Changing a minibinder against a putative nickel-responsive regulator

The target is a putative nickel-responsive regulator from Halobacteria.

Target sequence: MSEDLDRMSVTLPPDLLGDLDGVVDAGDYDSRSEATRDALRAFVTEFNRQTDLAGALSGTVVVLYDHDDADVAAEMTSLQHEFADTIIAVHHVHLRSHLCLESIAVDGDGEDIEALLARLRPLKGVQQVKLTVVEVDSETDHHS

Starting binder: SIYDDILEMLNSSSDEEMEEVMREGQEYARKHGLLDPDMNYVAVRLFDKDDPDKVLHELVITANEFREALQQEARNR

Predicted complex (target, then binder):
Amino acid sequence: MSEDLDRMSVTLPPDLLGDLDGVVDAGDYDSRSEATRDALRAFVTEFNRQTDLAGALSGTVVVLYDHDDADVAAEMTSLQHEFADTIIAVHHVHLRSHLCLESIAVDGDGEDIEALLARLRPLKGVQQVKLTVVEVDSETDHHS
Amino acid sequence: SIYDDILEMLNSSSDEEMEEVMREGQEYARKHGLLDPDMNYVAVRLFDKDDPDKVLHELVITANEFREALQQEARNR
């Protein structure tokens, strides 16, 4: 643990507090805190395993969001400018009703891709953010 | 990495400490006007040792991602 860190906090939306109470009432967990720790550990462990952030990565970020929320549409322009060296292409798809899907092709350092995800997840209207990574072979088959 | 720091803190916390972590998270969000009915994410914040209000790192998880992790872990118990 970094020596600059003292403490952690966790903020949860009200709807998730209800979900936590549900698993406690079902007897799966003894408390909200036990359930919260377990869910966070599972997410971080899985993300850390699936995403090797060392080195260059190529992949696709998929964002499912409510298009009636202006925050996502306005922020995408800023994100494309800020992450211009990482974002290759953006495909906008209208699914149905008020839902949109952005397919963002990325190529760059894993740290830059992680920073992009960190900017997308908290945007109002965002419901899901998924990353699929294809590891770029840095070795060549050609011999001198 | 932030992920390793978060895991270490989660693994070393008691249930009572985790309750305080959650209570402090709700207080931080209330103080900064971040709680509203449309909130759709979980925020994990790591604070500076010397400045109790300075956030050094923030991990954001969508509510759906958290719910998926919770449901999977509950199923596995």
């Amino acid at each position: 643990m970094s020596e600059d860190l003292d403490r952690m906090s966790v903020t949860l939306p009200p709807d998730l507090l209800g979900d936590l109470d549900g698993v406690v009432d079902a007897g799966d967990y003894d408390s909200r805190s036990e359930a919260t720790r377990d869910a966070l550990r599972a997410f971080v462990t899985e993300f850390n395993r699936q995403t090797d952030l060392a080195g260059a990565l190529s992949g696709t970020v998929v964002v499912l969001y409510d298009h009636d929320d202006a925050d996502v549409a306005a922020e995408m322009t800023s994100l494309q400018h800020e992450f211009a060296d990482t974002i290759i292409a953006v495909h906008h798809v209208h699914l149905r009703s008020h839902l949109c899907l952005e397919s963002i092709a990325v190529d760059g350092d894993g740290e830059d891709i992680e920073a992009l995800l960190a900017r997308l997840r908290p945007l109002k209207g965002v419901q899901q953010v998924k990353l699929t990574v294809v590891e770029v072979d840095s070795e060549t088959d050609h011999h001198s | 990495s932030i992920y390793d720091d978060i895991l270490e803190m989660l693994n070393s916390s008691s249930d009572e400490e985790m309750e305080e972590v959650m209570r402090e998270g709700q207080e931080y969000a209330r103080k900064h006007g971040l709680l509203d009915p449309d909130m759709n994410y979980v925020a994990v914040r790591l604070f500076d040792k010397d400045d109790p209000d300075k956030v050094l790192h923030e991990l954001v998880i969508t509510a759906n991602e958290f719910r998926e992790a919770l449901q999977q872990e509950a199923r596995n118990r």

All structures and binding outcomes here come from computer prediction, not from experiment.

The binder's strand residues Arg45 and Phe47 pair with the target's backbone, while their side chains reach target Thr11 and Arg7/Ser9, respectively. Does Arg45Gln/Phe47Tyr damage binding? It doesn't; predicted binding is stable. Gln45 keeps the Thr11 hydrogen bond and both new residues bond to Ser9, for no net gain.

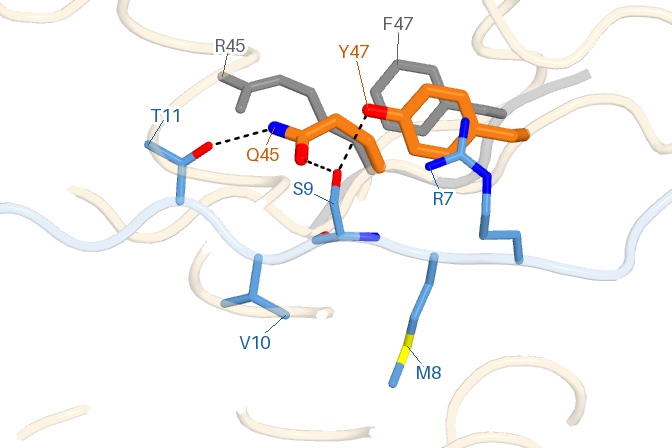
Arg45Gln/Phe47Tyr beside target Arg7 to Thr11, with old side chains gray, new ones orange and target residues blue. In every panel, a dashed line is a polar contact in that particular model; some don't hold up in repeat predictions, and the text doesn't count them.

Binder Glu19 grazes target Ser33, and Ile61 rests against target Phe43. True or false: Glu19Val/Ile61Lys would boost affinity? False; predicted affinity falls sharply. No reliable bound arrangement emerges. A charge against an aromatic ring may be costly, but valine also favors helices less than glutamate does.

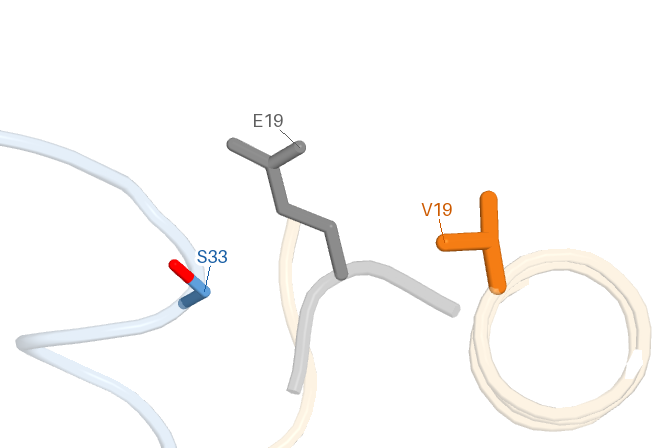
Glu19Val near target Ser33, with the variant laid onto the parent's pose.

Binder Ala43 pairs with the backbone of target Thr11, while helical Glu73 touches target Ala42 and lies near the like-charged Asp38. Does Ala43Gln/Glu73Asp make the binder stick better? Yes, it improves predicted binding, and this variant becomes the parent. Gln43 keeps the pairing. The shorter Asp73, still near Asp38, hydrogen-bonds to target Tyr29, which binder Leu70 and Ala74 now also meet. That cluster may explain the gain, though neither change is tested alone.

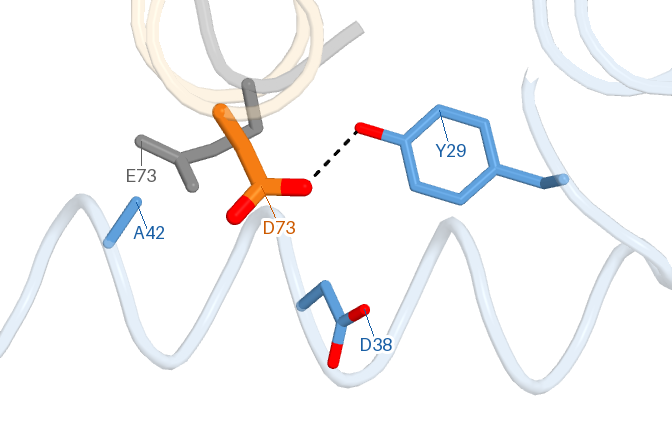
Glu73Asp among target Tyr29, Asp38 and Ala42.

In the binder's last helix, Gln72 only brushes target Glu46. Does Gln72Leu harm binding? It doesn't; modelled binding improves, making this the new parent. Leu72 has no lasting target contact, but binder Ala69 now meets target Ala42, and Leu7 regains target Arg41. The benefit is probably indirect, perhaps a steadier helix.

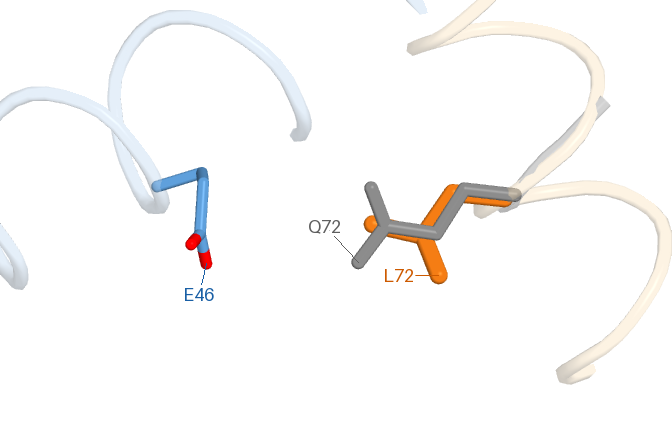
Gln72Leu near target Glu46.

The binder's strand residue Val44 lies against target Met8 and Val10. True or false: Val44Ala would raise affinity? False; computed affinity stays level. Alanine scarcely reaches target Ser9 and Val10, so valine's packing appears dispensable.

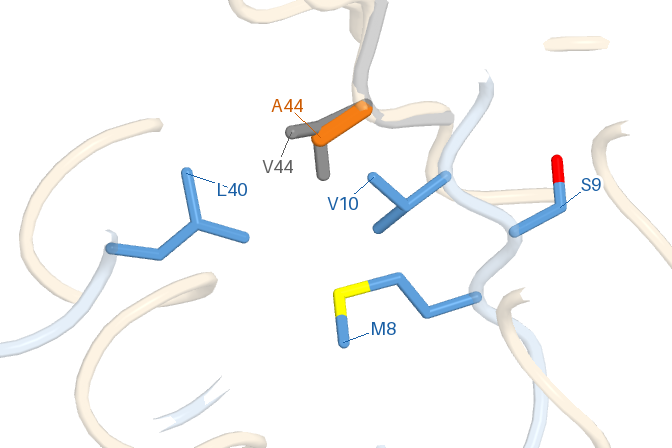
Val44Ala beside target Met8, Ser9, Val10 and Leu40.

Asn40, in a binder loop, skims target Val126 and Gln127. Would Asn40Gln tighten the hold? No, predicted binding stays roughly where it was. The longer amide merely grazes target Asp15 and Val126, suggesting a peripheral position.

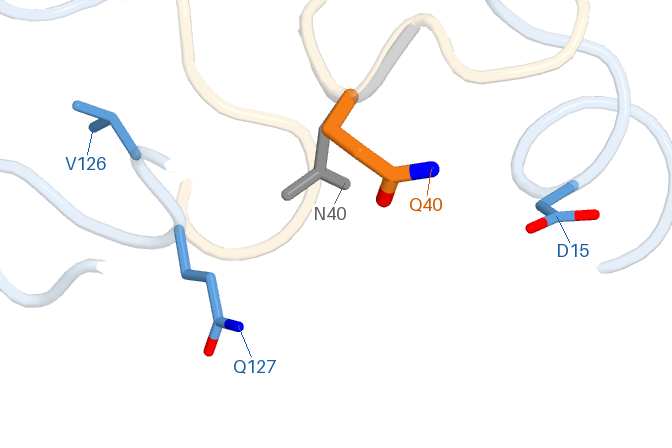
Asn40Gln near target Asp15, Val126 and Gln127.

Met18, in the binder's second helix, nestles against target Ser33, Thr36 and Arg37. Does Met18Tyr weaken binding? It does; predicted binding suffers. Tyrosine keeps those neighbors and adds target Met8, so lost contacts are not the explanation. A rigid ring may fit less comfortably than flexible methionine.

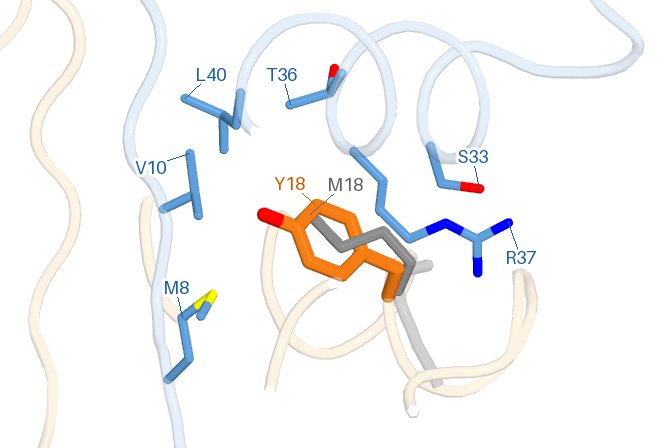
Met18Tyr among target Met8, Ser33, Thr36 and Arg37.

Binder Phe66 fills a pocket of target Leu12, Leu16, Leu20, Thr36, Ala39 and Leu40, and Ala74 touches target Tyr29. True or false: Phe66Tyr/Ala74Tyr would increase affinity? False; modelled affinity goes down. Tyr66 loses Thr36, and Tyr74 trades Tyr29 for target Asp28. Either a hydroxyl in a greasy pocket or the lost Tyr29 contact could be responsible.

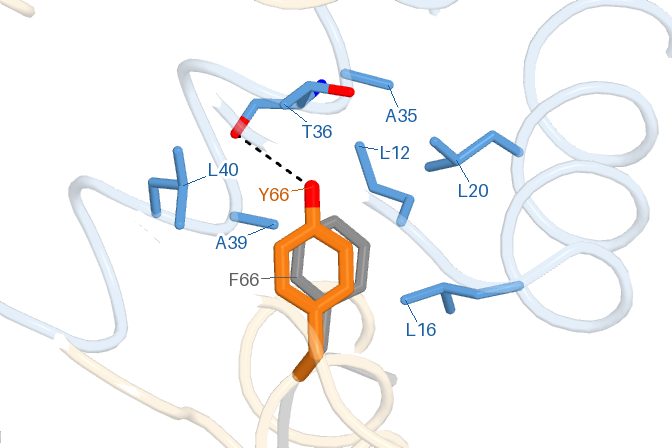
Phe66Tyr among target Leu12, Leu16, Leu20, Thr36, Ala39 and Leu40.

Binder Asp48, on a strand, lightly touches target Asp4 and Asp6, while helical Ala63 brushes target Leu16. Does Asp48Ser/Ala63Ile give a better grip? No, it makes predicted binding worse. Ser48 remains marginal, and Ile63 presses on target Pro13 and Leu16. The branched side chain may crowd the helix, since binder Ala69 loses target Ala42.

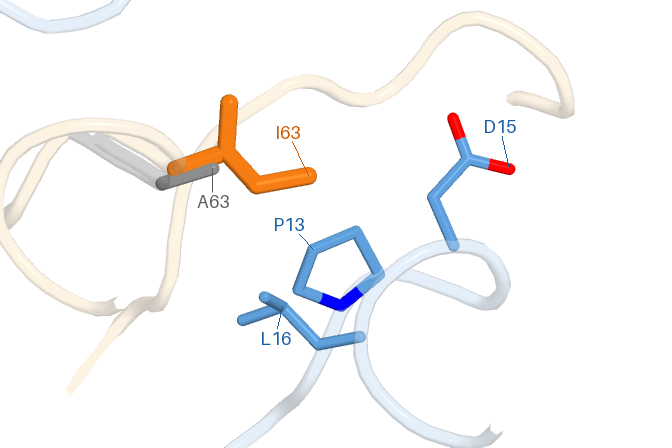
Ala63Ile beside target Pro13, Asp15 and Leu16.

Binder Gln43 pairs with the backbone of target Thr11, and Glu68 forms a salt bridge with target Lys130. Is Gln43Asp/Glu68Ala damaging? It is; computed binding suffers. The pairing survives but the bridge disappears. That loss is a plausible cause, as is aspartate's poor fit to strands.

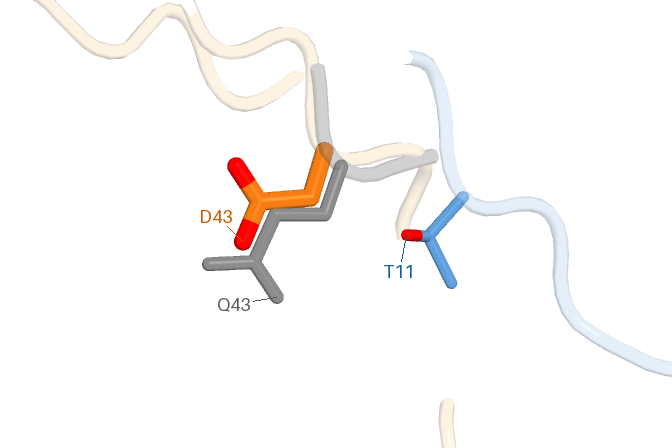
Gln43Asp beside target Thr11.

Binder Asp73 hydrogen-bonds to target Tyr29 and sits against the like-charged Asp38. True or false: Asp73Asn would boost affinity? False; predicted affinity drops. Asparagine bonds to the Asp38 backbone, but positions 70, 73 and 74 all let go of Tyr29. Holding that tyrosine seems to matter more than relieving the repulsion.

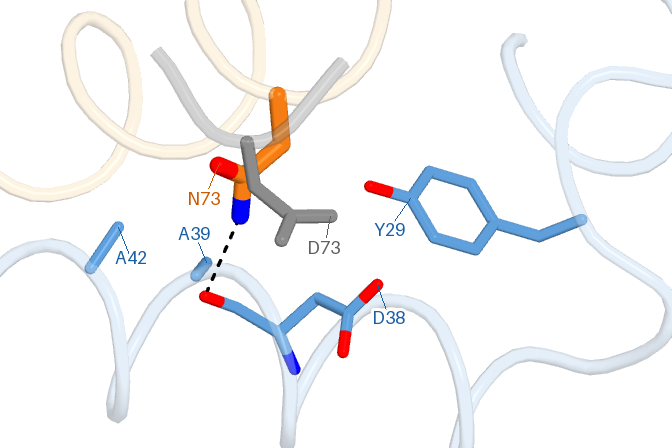
Asp73Asn among target Tyr29, Asp38, Ala39 and Ala42.

Tyr3, in the binder's first helix, contacts target Val44, Phe47 and Leu53 and hydrogen-bonds to Glu114 and Arg121. Binder Arg45 bonds to target Thr11. Does Tyr3His/Arg45Glu help the binder stick? No, modelled binding worsens. The smaller His3 retains only Val44 and Phe47, and Glu45 keeps its backbone pairing but loses Thr11. Either loss could account for the decline.

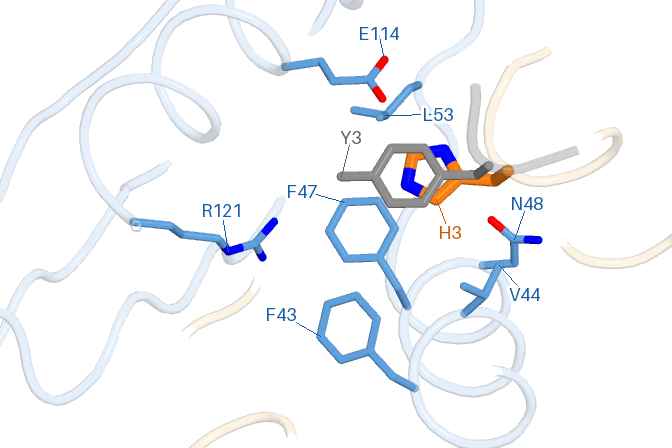
Tyr3His among target Val44, Phe47, Leu53, Glu114 and Arg121.

Binder Val21 lies along target Met8, Ser9 and Val10, while strand residue His57 grazes target Leu5. Does Val21Trp/His57Tyr impair binding? It doesn't; predicted binding holds steady. Trp21 keeps the backbone bond to Val10 but packs only against Met8, while Tyr57 settles onto Leu5. The effects may cancel, or both may be small.

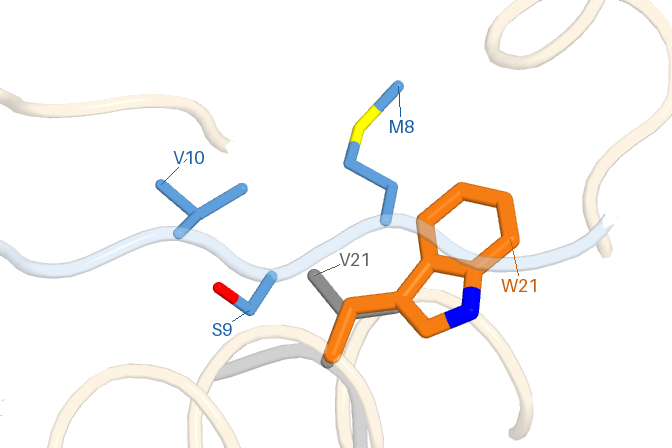
Val21Trp beside target Met8, Ser9 and Val10.

Binder Asp48 makes only glancing contact with target Asp4 and Asp6. True or false: Asp48Ser alone would raise affinity? False; computed affinity stays level. Serine is just as marginal, which points to Ala63Ile as the likely liability in the earlier pair.

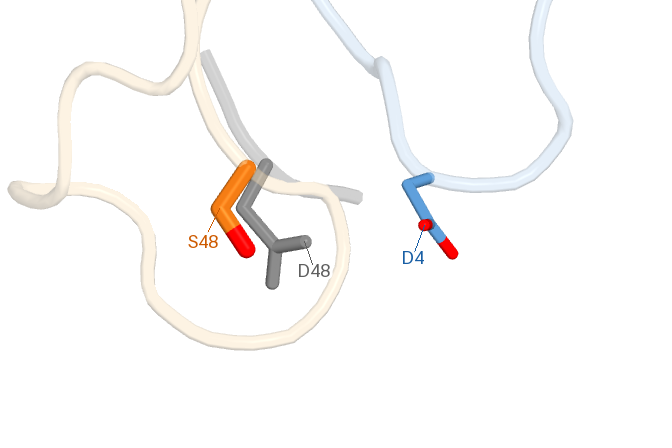
Asp48Ser near target Asp4.

The binder's helical Glu24 forms a salt bridge with target Arg7, and loop residue Met39 leans on target Thr11 and Pro13. Does Glu24Asp/Met39Arg strengthen binding? Yes, predicted binding improves, and this variant becomes the parent. Asp24 only skims Arg7 and Ser9, and Arg39 hardly reaches Pro13. These thinner contacts do not explain the gain.

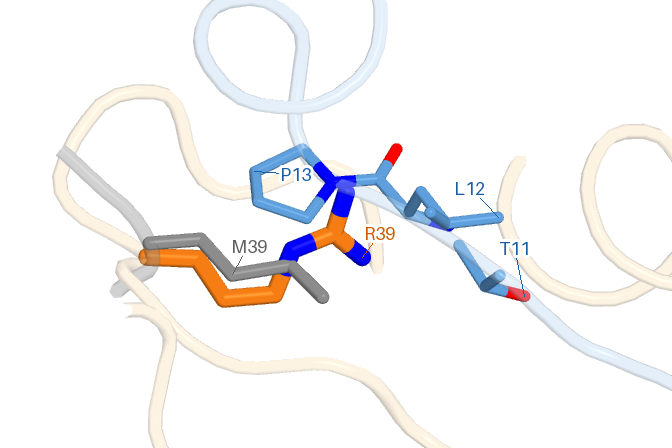
Met39Arg near target Thr11, Leu12 and Pro13.

Binder Glu65, in the last helix, touches target Phe43 and forms a salt bridge with Arg121. Does Glu65Lys damage binding? It does; predicted binding suffers badly. Lys65 meets target Phe43 and Ile88 as the binder shifts toward target His91 and His92, and binder Tyr3 loses target Glu114. Turning attraction to Arg121 into repulsion probably upsets the pose.

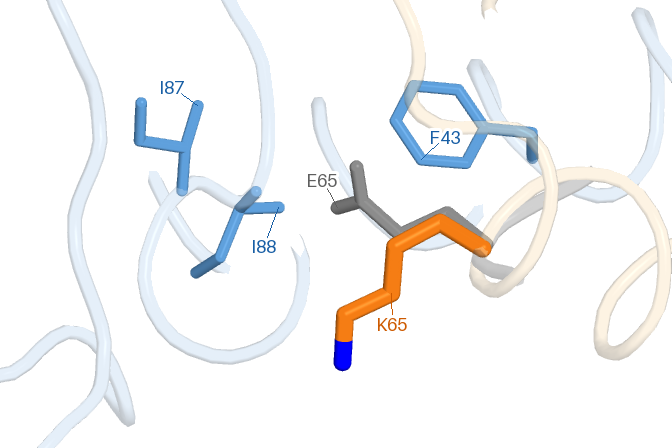
Glu65Lys with target Phe43, Ile87 and Ile88, the parent laid onto the new pose.

Binder Tyr3 spans target Val44, Phe47, Leu53, Glu114 and Arg121, while Asp5 touches target Met1 and Leu5 and bonds to the Ser2 backbone. True or false: Tyr3Trp/Asp5Ile would boost affinity? False; modelled affinity stays level. Trp3 gives up Leu53 and Arg121 but adds Phe43 and keeps Val44, Phe47 and the Glu114 hydrogen bond. Ile5 retains only Leu5. A large ring able to reach Glu114 may be enough at position 3.

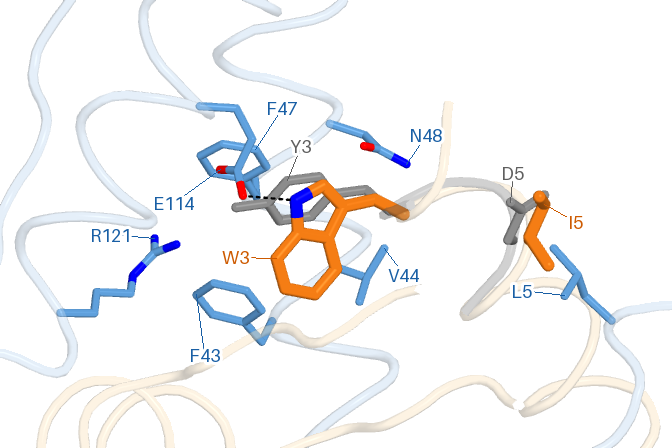
Tyr3Trp/Asp5Ile among target Leu5, Phe43, Val44, Phe47 and Glu114.

The best design carries Glu24Asp/Met39Arg/Ala43Gln/Gln72Leu/Glu73Asp and is predicted to bind far better than the starting binder.

Final binder: SIYDDILEMLNSSSDEEMEEVMRDGQEYARKHGLLDPDRNYVQVRLFDKDDPDKVLHELVITANEFREALQLDARNR

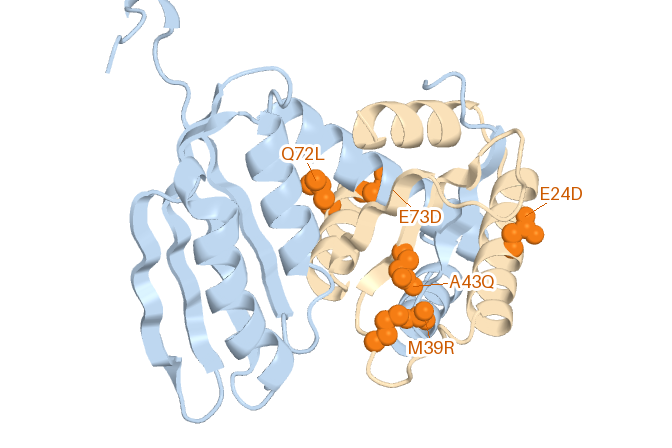
The final complex, with the target pale blue, the binder pale orange and the changed side chains as orange spheres.

The predicted interface rests on binder residues 43 to 47 pairing with the target's strand from Asp6 to Thr11, with helices packed around it. The clearest preferences are for Glu65 opposite target Arg121, Asp73 holding target Tyr29, flexible Met18 against target Ser33 and Arg37, and leucine at 72 despite its lack of direct contact. Paired changes suggest, less firmly, keeping Phe66 in the leucine-lined pocket, Ile61 on target Phe43, Glu68 near target Lys130, small residues at 63 and 74, and a large hydrogen-bonding aromatic at 3. Gln43 and the Asp24/Arg39 pair are worth retaining, though their individual roles are unresolved.

The predictions tolerate the single changes tried at binder positions 40, 44 and 48. They disfavor lysine at 65, asparagine at 73, tyrosine at 18, the Glu19Val/Ile61Lys pair and probably isoleucine at 63. On this target they favor side chains that preserve the fit and the key polar partners over bulk that merely adds contact.